# Fitting a nanobody to a charged helical surface of a TipAS domain

A surface rich in charged side chains is already well served by water. A protein that binds there has to replace the hydration it strips away, while also covering the nonpolar groups that lie between the charges. This was the problem posed by the TipAS antibiotic-recognition domain-containing protein from Lachnospiraceae, whose largely helical site mixed carboxylates and lysines with aromatic and aliphatic residues. The binder was a nanobody of 124 residues. All structures were computed, and effects on binding were inferred from how the modelled interfaces scored, without any measurement.

Target sequence, possibly one domain of the protein: MASKRFEKGSEEWQMFREYWALCQQFWELEDNDEYWEQVIYSTNEFYKKYKENNEIFAKEIALALVDTLDKKSKKEKEP

Starting nanobody: QVQLVESGGGLVQAGGSLRLSCAASGRTFRYFAAGWFRQAPGKEREFVAAISSSGGSTYYADSVKGRFTISRDNAKNTVYLQMNSLKPEDTAVYYCAAGADLEDPGDEGAYWYWGQGTQVTVSS

Modelled complex:
Amino acid sequence: MASKRFEKGSEEWQMFREYWALCQQFWELEDNDEYWEQVIYSTNEFYKKYKENNEIFAKEIALALVDTLDKKSKKEKEP
Amino acid sequence: QVQLVESGGGLVQAGGSLRLSCAASGRTFRYFAAGWFRQAPGKEREFVAAISSSGGSTYYADSVKGRFTISRDNAKNTVYLQMNSLKPEDTAVYYCAAGADLEDPGDEGAYWYWGQGTQVTVSS
């Protein structure tokens, strides 16, 4: 089984570092429009930055973050 | 997770009207732009209309301009497509879609979420 190493400084390495930071930025939910507007904006900017060479993966992980935060907010609002 | 479900399709006579609805789940839908696309049998899916998250900007394909109107009601988490003066050429499966950015409303790649579609059939 062949594997690919994501070298330090490569686009893939940078993409995962930025995704990690993006997750941390929004992990603590807020119930206001500014928070959610920034979630959508920042994840879209992440996708646009990495779509040239990693479109499928960048889109899928951007979606995963937004969907995760959305689901977490529904759980916090349930009685 | 945003899930989109279209309704309101059906069979209608040429010259008639239909109103399509796209109901969204999830609290984040109102922060996304939304669009309608359609696919006729044997053809590529094509852009129909799009609306910004706030509803302040709308966009239309030339083939539907003046006949179709896109709108949204964020309190109901719903986007609408009012279709007037329908022609047999409008026969297609209509899809609702949501995305973050309307720089190119016709670019399917800009849309993150898609519904399963609703059939519109316009008879002569």

Residues are numbered sequentially along each chain, with no antibody numbering scheme. In the starting model, the nanobody's CDR1 loop met the target around Asp33, Trp36 and Ile40, while CDR3 reached Asn44, Lys48, Lys59, Leu63 and Asp67. Each mutant was made from, and compared with, the best design so far, called the baseline. Mutations always refer to the nanobody.

## 1. R27N

R27N, in CDR1, was predicted to boost binding. The original arginine formed a salt bridge with target Asp31 but also lay near the like charge of target Lys77. Asparagine gave up both interactions, and a hydrogen bond involving backbone appeared with target Asp70. A neutral residue may have suited this patch of mixed charge better. The mutant became the baseline.

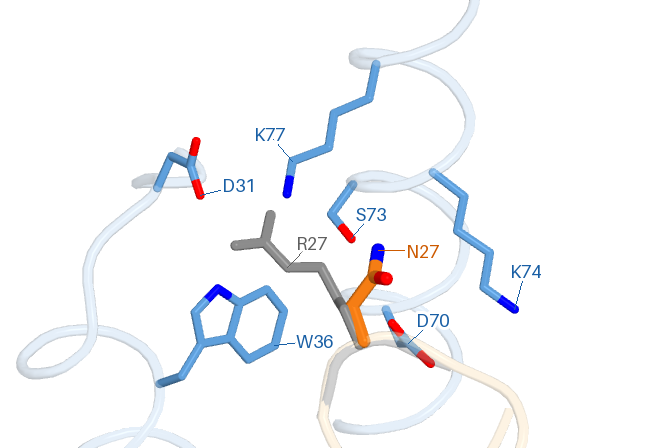
R27N near target Asp31, Asp70 and Lys77, with the old side chain in gray, the new one in orange and target residues in blue. These views use one predicted model apiece and draw its polar contacts as dashes; only those that persist from model to model count as bonds in the text.

## 2. F32Y

With F32Y in CDR1, the nanobody was expected to be a weaker binder. Either ring rested against target Ile40, and the added hydroxyl found no partner on the target. Backbone hydrogen bonds from binder Asn27 to target Asp70 and from binder Gly109 to target Lys59 disappeared, hinting at a shift in the fit. Phe32 was retained.

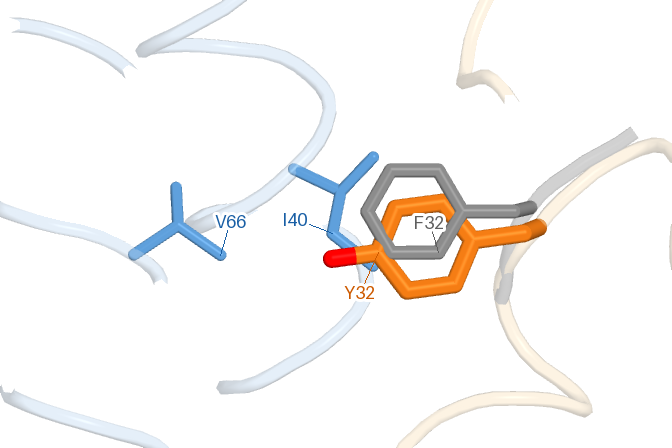
F32Y beside target Ile40 and Val66.

## 3. T28N and R30F

The CDR1 pair T28N and R30F was predicted to be severely damaging. In the baseline, binder Thr28 lay against target Trp36 and Asp70, and binder Arg30 formed a salt bridge with target Asp33. The mutant could not be placed reliably, so its contacts were unknown. Greater polarity beside the tryptophan and loss of the positive charge were both plausible causes. Neither mutation was kept.

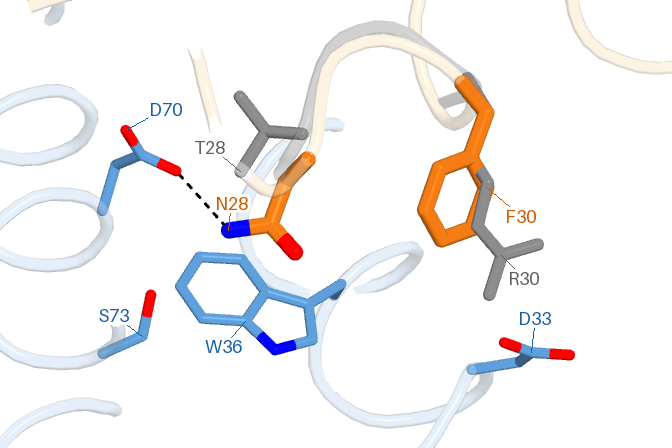
T28N and R30F with target Asp33, Trp36, Asp70 and Ser73.

## 4. T28I

T28I proved superior to the baseline by the score. Isoleucine touched the same target residues as threonine, Trp36 and Asp70, although the backbone hydrogen bond between binder Asn27 and target Asp70 was lost. Both side chains branch at the beta carbon, but isoleucine is larger and lacks the hydroxyl, so it probably offered a better nonpolar surface to the indole ring. The baseline now carried R27N and T28I.

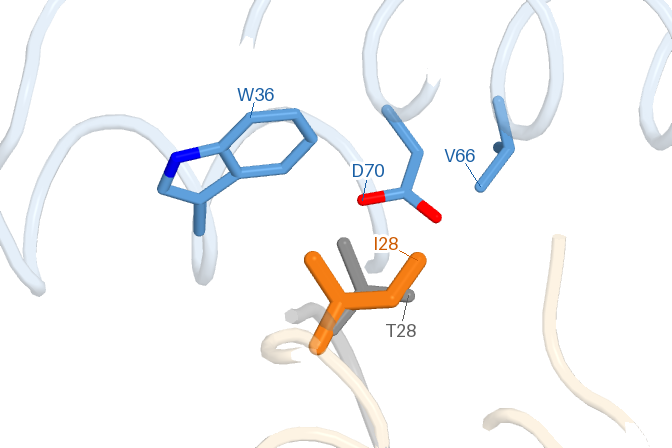
T28I among target Trp36, Val66 and Asp70.

## 5. Y31R

Y31R, in CDR1, was predicted to diminish binding sharply. The tyrosine had donated a hydrogen bond to target Asp33 while lying across Asp33, Trp36 and Glu37. Arginine made a salt bridge with Asp33 and still touched Trp36, but no longer covered Glu37. Even among carboxylates, a flexible cation was apparently a poor substitute for a broad, rigid ring. Tyr31 stayed.

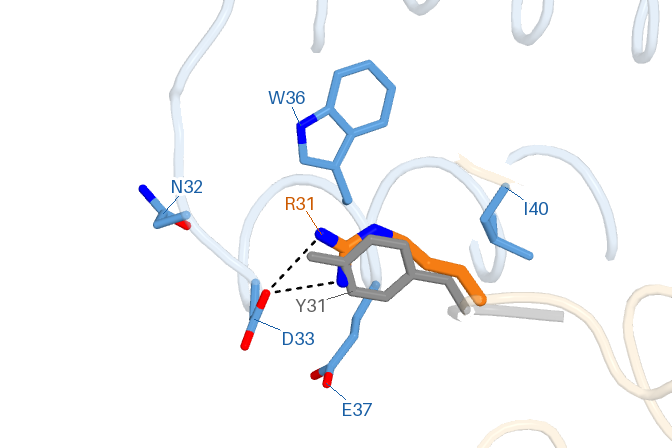
Y31R with target Asp33, Trp36, Glu37 and Ile40.

## 6. F32Y

F32Y, now on the baseline containing Ile28, was again inferior by the score. Contact with target Ile40 persisted and nothing changed elsewhere, so the contacts did not explain the decline. The hydroxyl may have been awkward to accommodate in the surroundings it had here. The baseline was unchanged.

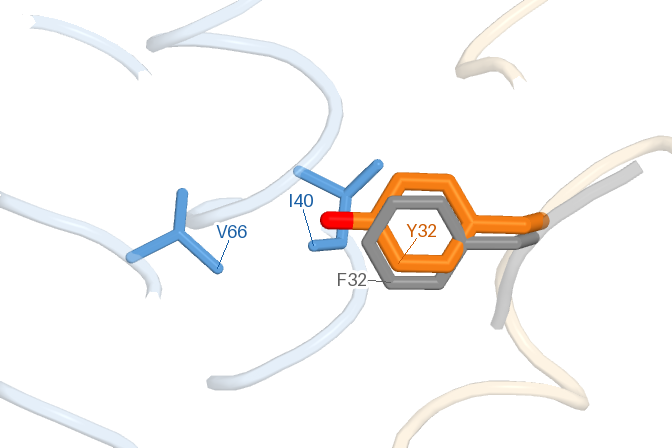
F32Y next to target Ile40 and Val66.

## 7. G109S

The CDR3 mutation G109S was predicted to be tolerated, with no clear gain or loss. Serine preserved the backbone hydrogen bonds that glycine made with target Tyr47 and Lys59. It added a hydrogen bond to target Lys51, which also formed a salt bridge with binder Asp107. These new interactions may have done little more than repay the cost of displacing water from the lysine. The baseline kept Gly109.

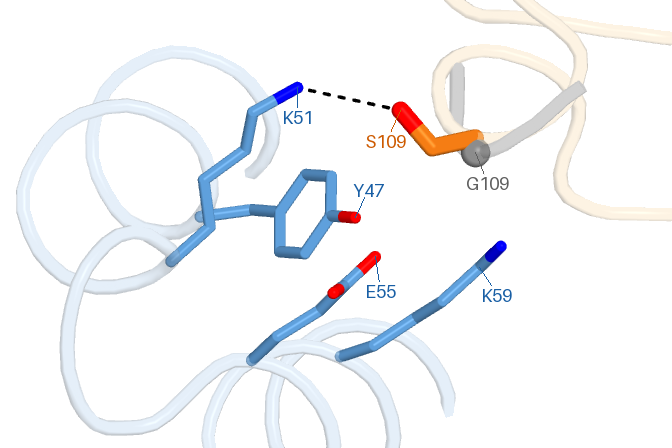
G109S near target Tyr47, Lys51, Glu55 and Lys59.

## 8. D101A

D101A, in CDR3, was expected to give a weaker binder. The aspartate had accepted a hydrogen bond from target Asn44 and paired with target Lys48, whereas alanine only grazed Asn44. A methyl group can fill neither polar role, which was the likely reason for the decline. Asp101 remained.

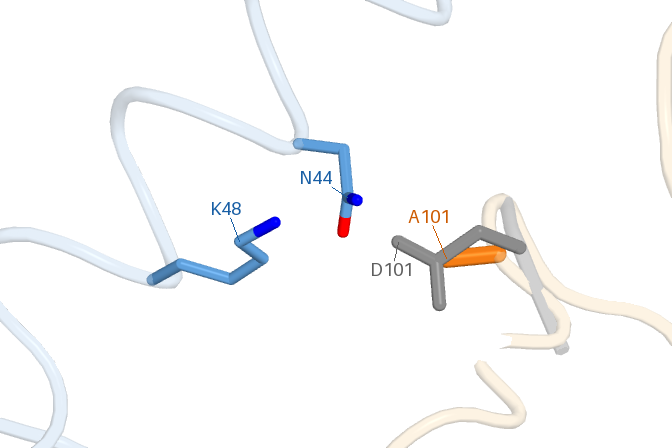
D101A opposite target Asn44 and Lys48.

## 9. R30S and D101S

Together, R30S and D101S were predicted to diminish binding. Binder Ser30 had no lasting contact with the target, where arginine had paired with Asp33. Binder Ser101 only brushed target Asn44, without the aspartate's hydrogen bond or its salt bridge to Lys48. Serine seemed too short to replace either charged residue, though the loss could not be divided between them. Both mutations were dropped.

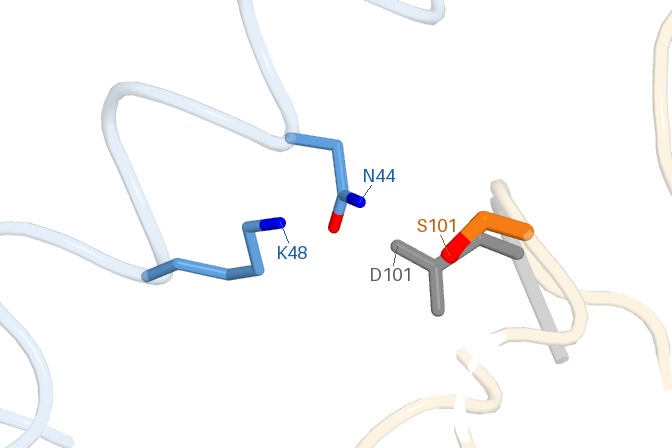
D101S with target Asn44 and Lys48.

## 10. R30D and E108Y

The mutant combining R30D in CDR1 with E108Y in CDR3 was far inferior by the score. Aspartate at binder position 30 lost touch with target Asp33, while position 108 had only marginal contact with target Lys59 as either glutamate or tyrosine. Binder Asp101 also came near the like charge of target Glu45. Reversing the charge opposite Asp33 was the likeliest cause, but it was not tested alone. The baseline stood.

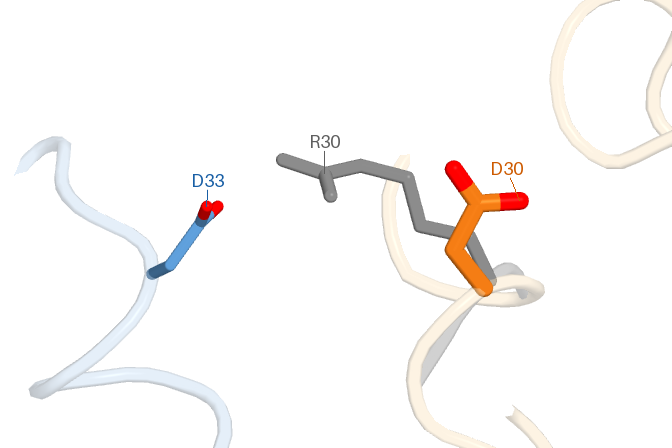
R30D facing target Asp33.

## 11. R30Q and Y113F

R30Q with the CDR3 mutation Y113F was predicted to be damaging. Glutamine reduced the salt bridge with target Asp33 to a glancing contact. Phenylalanine stayed against target Leu63 but, lacking the hydroxyl, lost the hydrogen bond to target Asp67. That aspartate gained a backbone hydrogen bond with Gln1 of the nanobody framework, which apparently did not compensate. Either mutation could have contributed, and neither was adopted.

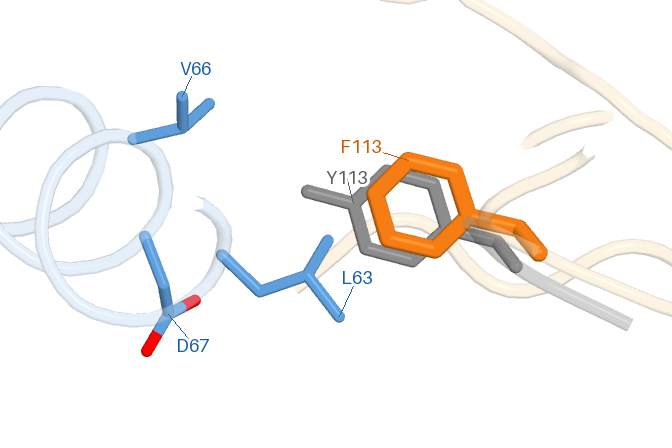
Y113F beside target Leu63, Val66 and Asp67.

## 12. F32A

The F32A mutant was expected to be a much weaker binder. The phenyl ring had covered target Ile40, and without it the modelling found no dependable arrangement of the complex. Bulk here probably mattered for hydrophobic contact, for holding CDR1 in shape, or for both. Phe32 was kept.

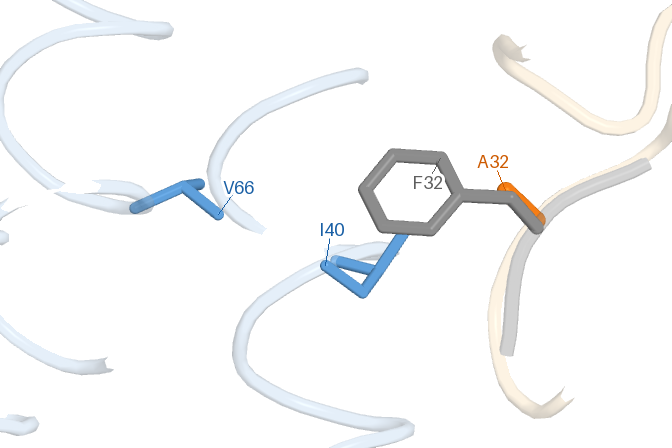
F32A laid onto the earlier design's pose, with target Ile40 and Val66.

## 13. R30K and E103D

R30K and the CDR3 mutation E103D left predicted binding essentially unchanged. Binder Lys30 took over the salt bridge with target Asp33, and binder Asp103 maintained the one with target Lys48. This suggested that the sign of each charge mattered more than the exact length or shape of the side chain. With no advantage to the pair, Arg30 and Glu103 stayed.

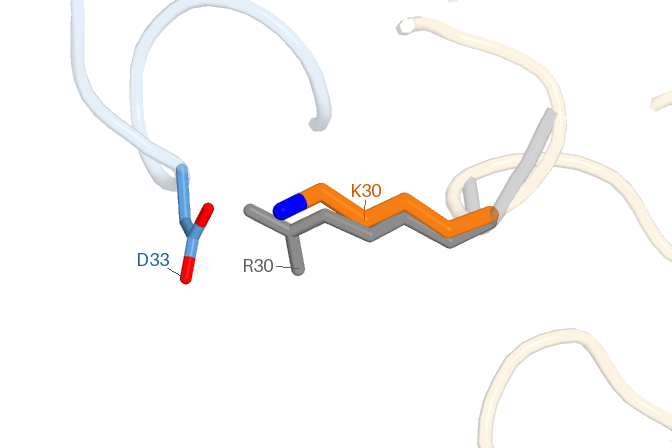
R30K opposite target Asp33.

## 14. F32Y and G99L

F32Y combined with the CDR3 mutation G99L was predicted to be advantageous. Binder Tyr32 lay against target Ile40 as phenylalanine had, and position 99 made no persistent target contact before or after. The differences lay elsewhere. Binder Tyr31 now reached Ile40, and binder Trp112 gained a hydrogen bond to target Asn44 while leaving Thr43. Binder Asp101 also came close to target Glu45.

F32Y alone had scored lower on this same baseline, so adding G99L made the difference, perhaps by filling space within the nanobody and adjusting its loops. Whether leucine needed the tyrosine was not tested. Both mutations entered the baseline.

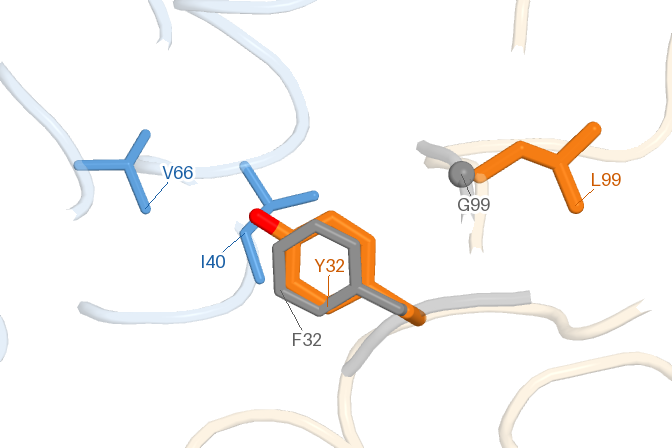
F32Y and G99L with target Ile40 and Val66.

## 15. Y31K and D107E

Y31K together with the CDR3 mutation D107E was predicted to diminish binding greatly. Lysine formed salt bridges with target Asp33 and Glu37 and still touched Ile40, but lost the tyrosine's contact with Trp36. At binder position 107, a faint contact with target Lys51 vanished, and binder Trp112 shifted from target Lys59 toward Thr43. The result echoed Y31R and pointed to the missing ring, although D107E could have shared in the loss. Neither was carried forward.

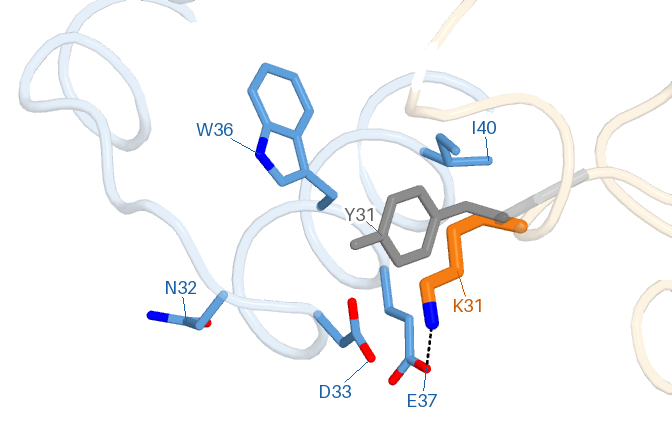
Y31K among target Asp33, Trp36, Glu37 and Ile40.

## 16. Y113L

Y113L was predicted to be strongly damaging. Leucine still met target Leu63 but could not hydrogen bond to Asp67. Binder Tyr31 also lost contact with target Ile40, and binder Trp112 traded target Lys59 for Thr43. The tyrosine's ring and hydroxyl may therefore have helped to seat the wider interface. Tyr113 was retained.

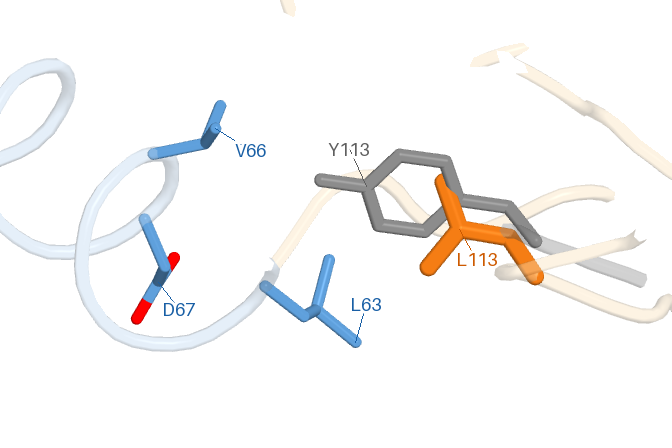
Y113L near target Leu63, Val66 and Asp67.

## What the target favored

The best design overall was mutant 14, which carried R27N, T28I, F32Y and G99L. It was far superior to the starting nanobody by the score, and its interface was predicted with confidence.

Final nanobody: QVQLVESGGGLVQAGGSLRLSCAASGNIFRYYAAGWFRQAPGKEREFVAAISSSGGSTYYADSVKGRFTISRDNAKNTVYLQMNSLKPEDTAVYYCAALADLEDPGDEGAYWYWGQGTQVTVSS

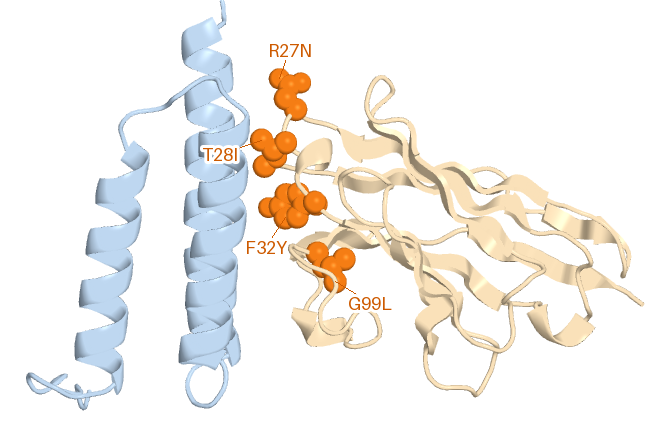
The final complex, with the target in pale blue, the nanobody in pale orange and the side chains that differ from the start as orange spheres.

In CDR1, the predictions favored nonpolar cover for target Trp36 and Ile40. This came from isoleucine at binder position 28, tyrosine at 31, whose hydroxyl also served target Asp33, and an aromatic ring at 32. Tyrosine at 32 was favored only in the company of Leu99. Position 30 was best left as arginine or lysine opposite Asp33, while neutral asparagine was preferred to arginine at 27.

In CDR3, the models favored aspartate at 101 for target Asn44 and Lys48, and accepted either acidic residue at 103. Tyrosine at 113 joined contact with target Leu63 to a hydrogen bond with Asp67. Binder Trp112, never varied, spanned target Asn44, Tyr47, Lys59, Ala62 and Leu63, and backbone hydrogen bonds tied binder positions 109 and 111 to Lys59.

The predictions argued against exchanging Tyr31 for a cation, replacing the rings at 32 or 113 with smaller aliphatic groups, and removing the charges at 30 or 101. Additional salt bridges brought no dependable gain. The favored surface kept its aromatic rings against the target's nonpolar residues, with complementary charges facing target Asp33 and Lys48.